# Swapping residues in an antibody against a helix-turn-helix regulator

The target was a helix-turn-helix transcriptional regulator from *Pseudoalteromonas*.

Target sequence: MDKLLTADELAIFLRTSRAQIYNTINKGGDGVDIPQSIKLGRRRLWPRCAIDQWVEHKLSEMKDKTPEEVIITAEKTINRI

Starting antibody Fv, numbered sequentially along each chain: VH: EVQLVESGGGLVQPGGSLRLSCAASGFSIDDGLYHWVRQAPGKGLEWVGWISANLDDADYADSVKGRFTISADTSKNTAYLQMNSLRAEDTAVYYCARQDGEVDYWGQGTLVTVSS VL: DIQMTQSPSSLSASVGDRVTITCRASQDVSSDLAWYQQKPGKAPKLLIYSASTLQSGVPSRFSGSGSGTDFTLTISSLQPEDFATYYCQQNYDHRLTFGQGTKVEIK

All structures and outcomes here were computed rather than measured, so real binding may differ.

## Step 1: heavy G32L, S52G; light N91V, Y92W

Heavy G32L and S52G with light N91V and Y92W ranked far lower than the starting template. Heavy Ser52 had hydrogen-bonded to target Glu9, and light Asn91 to target Arg18, bonds that glycine and valine have no side-chain groups to make. The variant could not be placed reliably, so its new contacts were unknown.

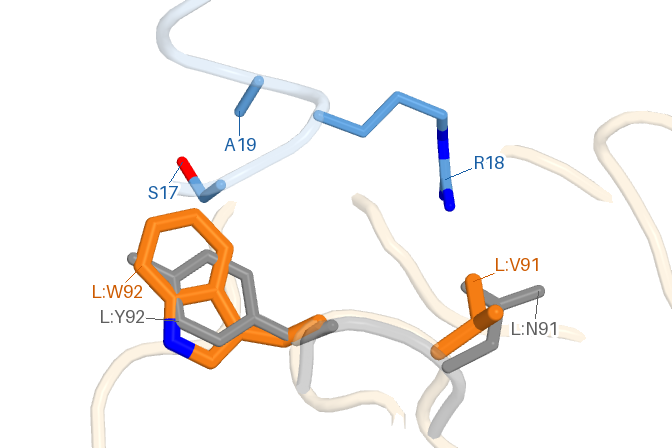
Light Y92W and N91V overlaid on the template's pose, with old side chains gray, new ones orange, and target Ser17, Arg18 and Ala19 blue. In every panel, a dashed line is a polar contact in that particular model; the text follows the consensus of the predictions, so the two can differ.

## Step 2: heavy G32Q, D100N, G101S

The calculation strongly disfavored heavy G32Q, D100N and G101S. No dependable complex emerged. In CDR-H3, D100N removed the charge that had paired with target Arg43, while the other swaps replaced glycines, which allow backbone shapes that other residues resist.

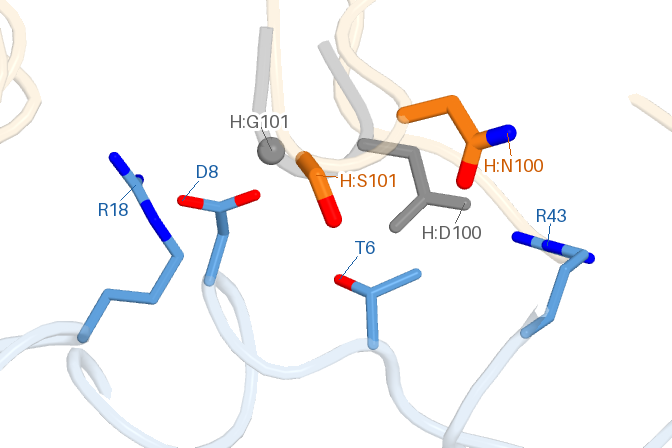
Heavy D100N and G101S overlaid on the template's pose, with target Thr6, Asp8, Arg18 and Arg43.

## Step 3: heavy D31S, S52T, G101Y; light S30G

For heavy D31S, S52T and G101Y with light S30G, the predicted effect was negative. Heavy Tyr101 gained packing against target Arg18 and Tyr22, and heavy Thr52 preserved the hydrogen bond to target Glu9. However, heavy Asp31's salt bridge to target Arg43 vanished, as did light Tyr92's contact with target Ser17. These losses may have outweighed the added aromatic surface.

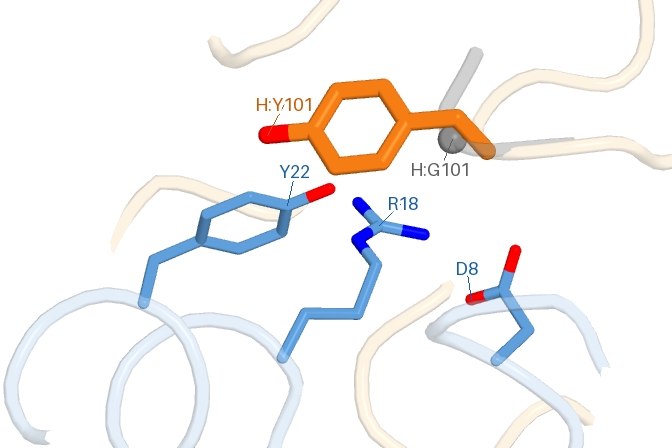
Heavy G101Y with target Asp8, Arg18 and Tyr22.

## Step 4: heavy I29V; light N91Y, Y92D, H94P

Heavy I29V with light N91Y, Y92D and H94P ranked higher and became the template. In light CDR-L3, Tyr91 lay against target Arg18 where asparagine had hydrogen-bonded. Light Asp92 traded packing on target Ser17 for a hydrogen bond to the target Ala19 backbone. Light Pro94 kept contact with target Ile12 but gave up target Asp8. Heavy residue 29 stayed off the interface, and no single swap could be credited.

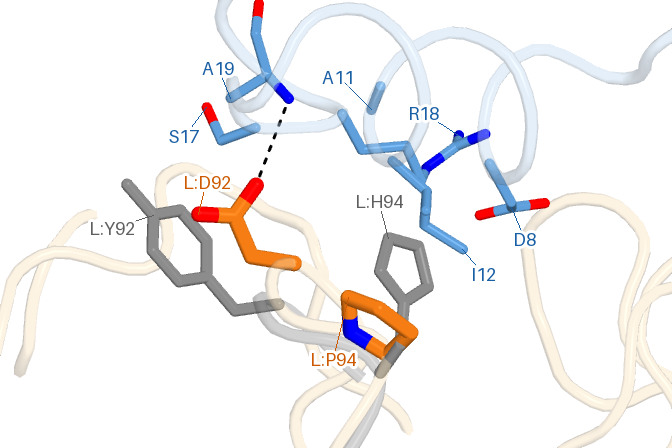
Light H94P and Y92D with target Asp8, Ile12, Ser17 and Ala19.

## Step 5: heavy G32S, R98I; light D32E

Heavy G32S and R98I with light D32E had a strongly negative predicted effect. Removing heavy Arg98 might have eased repulsion from target Arg43, and light Glu32 retained the charge suited to target Arg18, yet the complex became uncertain. Suspicion fell on the loss of heavy Gly32 in CDR-H1, shared with steps 1 and 2.

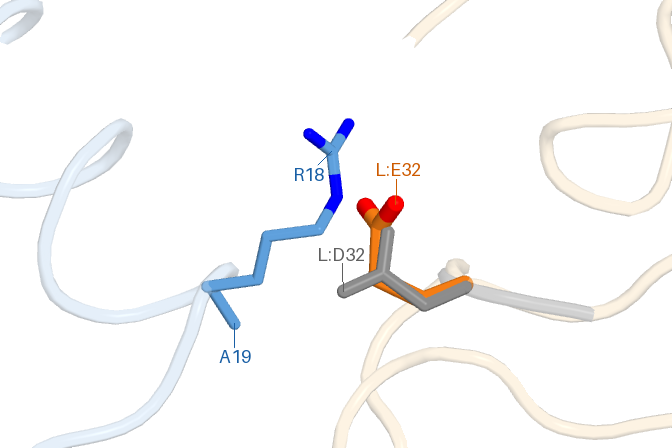
Light D32E overlaid on the template's pose, with target Arg18 and Ala19.

## Step 6: heavy A53V, D57A; light Y49H

Heavy A53V and D57A in CDR-H2, with light Y49H in the framework, were favored by the calculation and carried forward. Heavy Asp57 had only grazed target Ile12, none of the new residues held a steady contact, and heavy Asn54 lost its hydrogen bond to target Glu9. The contacts did not explain the gain.

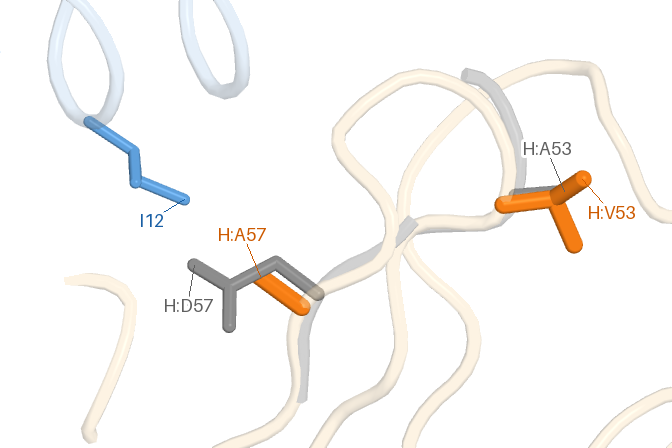
Heavy D57A and A53V with target Ile12.

## Step 7: heavy G32K, S52N, N54V, D100S

With heavy G32K, S52N, N54V and D100S, the design ranked far lower than the new template. It had no trustworthy placement. Besides heavy Gly32, the swaps replaced three polar partners: heavy Ser52 for target Glu9, heavy Asn54 for the target Leu4 backbone, and heavy Asp100 for target Arg43.

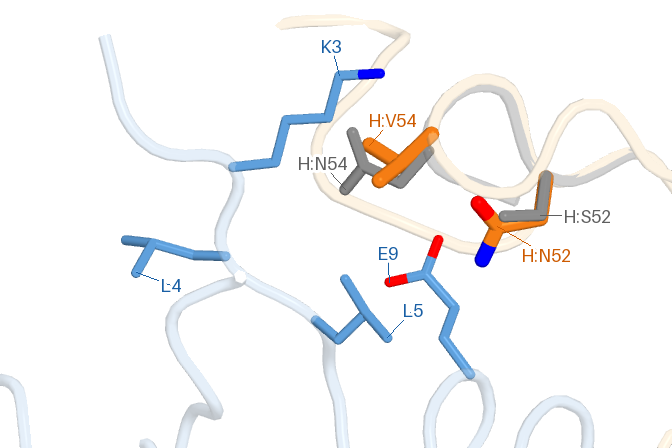
Heavy N54V and S52N overlaid on the template's pose, with target Lys3, Leu4, Leu5 and Glu9.

## Step 8: heavy L55Y; light D32S, D92E

Heavy L55Y with light D32S and D92E was strongly disfavored. In CDR-H2, heavy Leu55 had nestled against target Glu9, Ile12 and Phe13, whereas tyrosine kept only the last two. Light Ser32 could not sustain the salt bridge to target Arg18, and the longer light Glu92 lost the bond to target Ala19. The damage was plausibly spread over both chains.

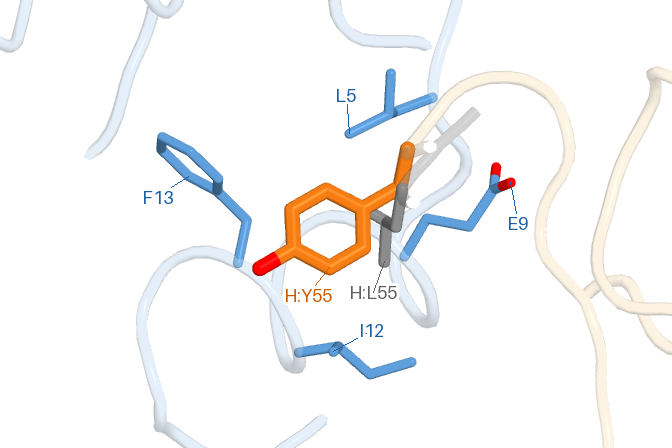
Heavy L55Y with target Leu5, Glu9, Ile12 and Phe13.

## Step 9: heavy L55F, D100E; light S30T

The predicted effect of heavy L55F and D100E with light S30T was large and negative. Heavy Glu100 still paired with target Arg43, and light Thr30 gained packing on target Ala19. Heavy Phe55, like tyrosine, lost target Glu9, suggesting that a flat ring suited this helix less well than branched leucine.

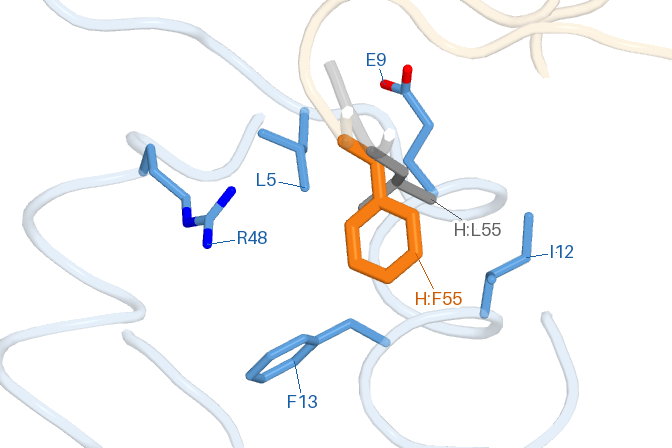
Heavy L55F with target Leu5, Glu9, Ile12, Phe13 and Arg48.

## Step 10: light D32E, Y91N, D92Y, P94H

Light D32E, Y91N, D92Y and P94H ranked about level with the template, which was retained. The restored original CDR-L3 regained contacts with target Ser17 and Asp8, although light Asn91 found no steady partner. Light Glu32 kept the salt bridge to target Arg18. Either the two loop sequences were comparable, or D32E offset a difference between them.

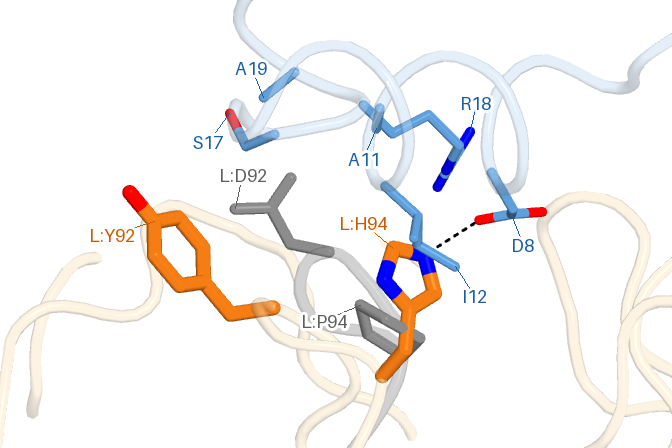
Light P94H and D92Y with target Asp8, Ile12, Ser17 and Ala19.

## Step 11: heavy G32L, L33T; light D92E

Heavy G32L and L33T with light D92E ranked far lower. The prediction settled on no reliable arrangement. Heavy Leu33 had covered target Asp8, Glu9 and Ile12, probably too much surface for a small, polar threonine, and heavy Gly32 had again been replaced.

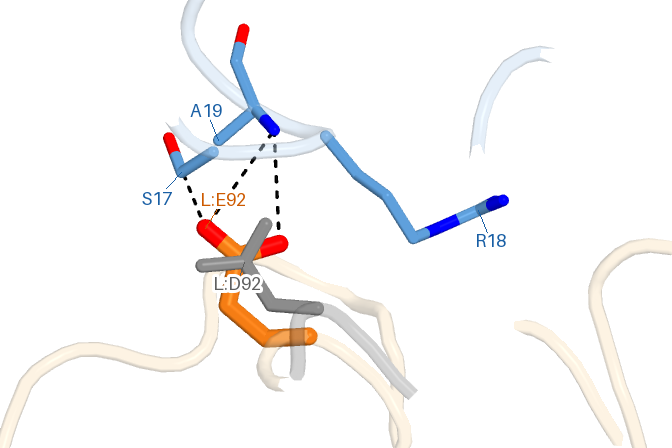
Light D92E with target Ser17, Arg18 and Ala19.

## Step 12: heavy N54R, L55K; light P94L

The calculation heavily disfavored heavy N54R and L55K with light P94L. The antibody's placement was uncertain even with heavy Gly32 intact. In the template's geometry, heavy Arg54 would have approached the like-charged target Lys3, and heavy Lys55 would have brought charge to nonpolar target Ile12 and Phe13, both plausible penalties.

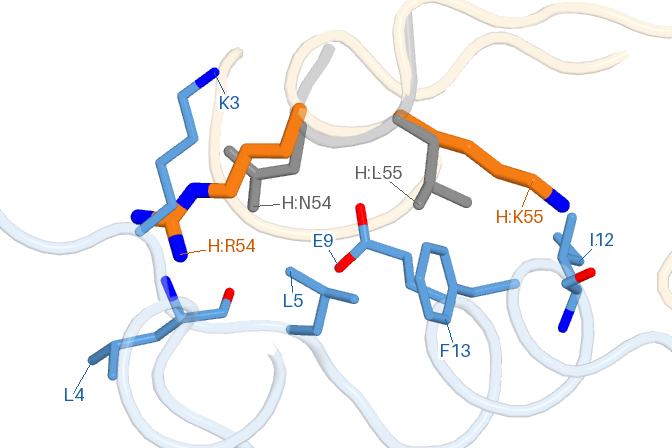
Heavy L55K and N54R overlaid on the template's pose, with target Lys3, Glu9, Ile12 and Phe13.

## Step 13: heavy N54Q, D100S; light D92F

Heavy N54Q and D100S with light D92F had a negative predicted effect. Heavy Gln54 and light Phe92 both rested against the target, but the hydrogen bonds to its backbone at Leu4 and Ala19 were gone. Heavy Ser100 reduced the salt bridge with target Arg43 to a hydrogen bond. Packing apparently did not compensate for well-placed polar groups.

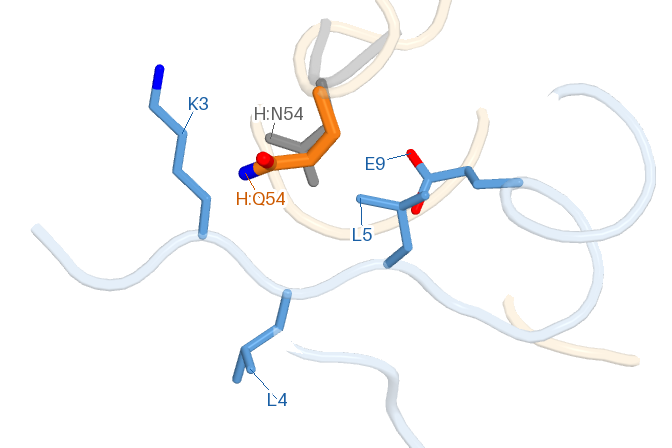
Heavy N54Q with target Lys3, Leu4, Leu5 and Glu9.

## Step 14: heavy D31P, G32S, L55Y

The variant carrying heavy D31P, G32S and L55Y ranked far lower. No convincing complex was found. Proline removed the charge facing target Arg43 and, with the neighboring glycine gone too, may have reshaped CDR-H1.

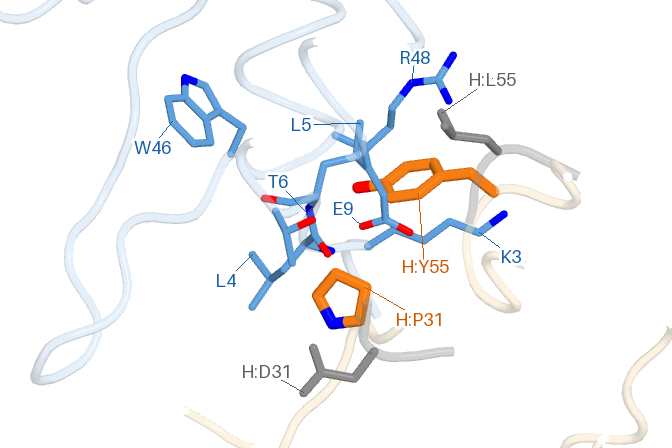
Heavy L55Y and D31P overlaid on the template's pose, with target Lys3 to Thr6, Glu9, Trp46 and Arg48.

## Step 15: heavy D100N; light S30G, P94T

Heavy D100N with light S30G and P94T was strongly disfavored. Light Thr94 still met target Ile12, and light Gly30 lost only a glancing contact with target Ala19. Heavy Asn100 hydrogen-bonded to target Arg43 but could not form a salt bridge. The missing charge was a likely cause, though looser light-chain loops could have contributed.

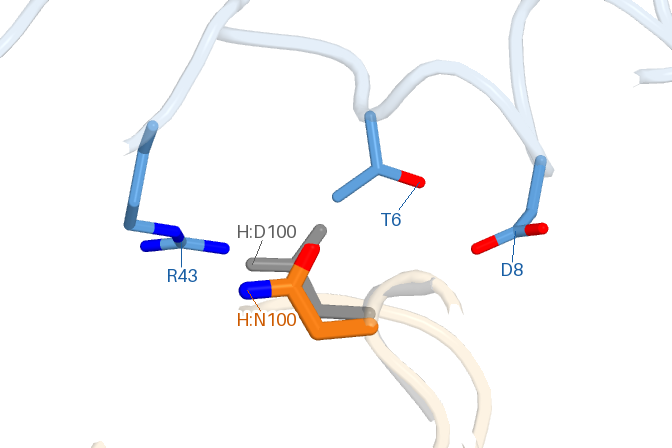
Heavy D100N with target Thr6, Asp8 and Arg43.

## Step 16: heavy Q99K; light D32E, T53S

Heavy Q99K with light D32E and T53S was favored and became the template. Light Glu32 added packing to its salt bridge with target Arg18, while light residue 53 stayed off the interface. Despite its opposite charge, heavy Lys99 only brushed target Asp8, which lost its hydrogen bonds to heavy residues 99 and 101.

Elsewhere, new salt bridges joined heavy Asp100 to target Arg18 and heavy Glu102 to target Arg42, and light Asp92 bonded to the target Arg18 backbone. The gain may have come from this wider network.

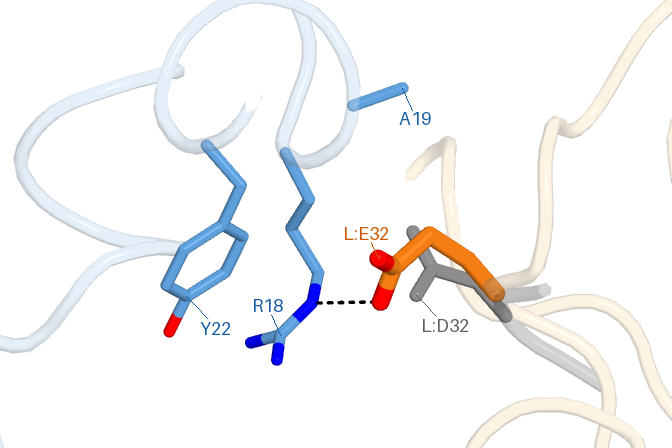
Light D32E with target Arg18, Ala19 and Tyr22.

## The final design

The best design combined the swaps of steps 4, 6 and 16. It ranked far higher than the start, with a confidently predicted interface.

Final sequence: VH: EVQLVESGGGLVQPGGSLRLSCAASGFSVDDGLYHWVRQAPGKGLEWVGWISVNLDAADYADSVKGRFTISADTSKNTAYLQMNSLRAEDTAVYYCARKDGEVDYWGQGTLVTVSS VL: DIQMTQSPSSLSASVGDRVTITCRASQDVSSELAWYQQKPGKAPKLLIHSASSLQSGVPSRFSGSGSGTDFTLTISSLQPEDFATYYCQQYDDPRLTFGQGTKVEIK

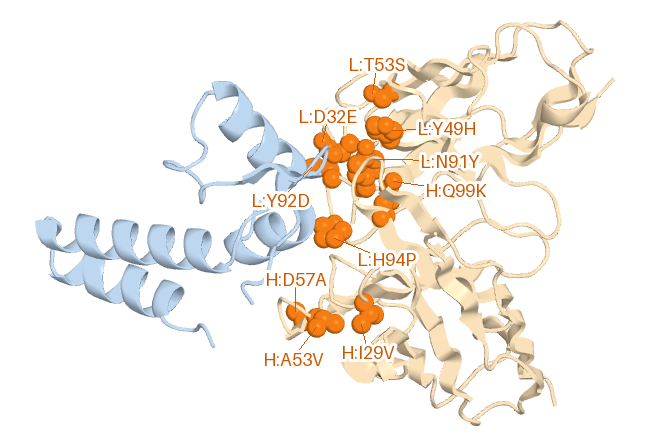
The whole final complex, with the target pale blue, the antibody pale orange, and side chains differing from the start as orange spheres.

## What the predictions favored against this target

The predictions favored acidic side chains facing the target's arginines: heavy Asp31 and Asp100 at Arg43, heavy Glu102 at Arg42, and light Glu32 with heavy Asp100 at Arg18.

Around target Ile12, they favored nonpolar packing from heavy Leu33, Trp50 and Leu55 and light Pro94. Short polar side chains supplied hydrogen bonds: heavy Ser52 to target Glu9, and heavy Asn54 and light Asp92 to the target backbone. CDR-L3 allowed some latitude, since its original sequence ranked comparably when paired with light Glu32.

The clearest change to avoid was replacing heavy Gly32. It hardly touched the target, yet every variant without it lacked a reliable complex, suggesting a need for glycine's small size or flexibility. Variants that replaced heavy Asn54 or Asp100, neutralized heavy Asp31 or light Asp32, or put a ring or a positive charge at heavy position 55 were also disfavored. Because swaps always came in groups, these preferences remained inferences.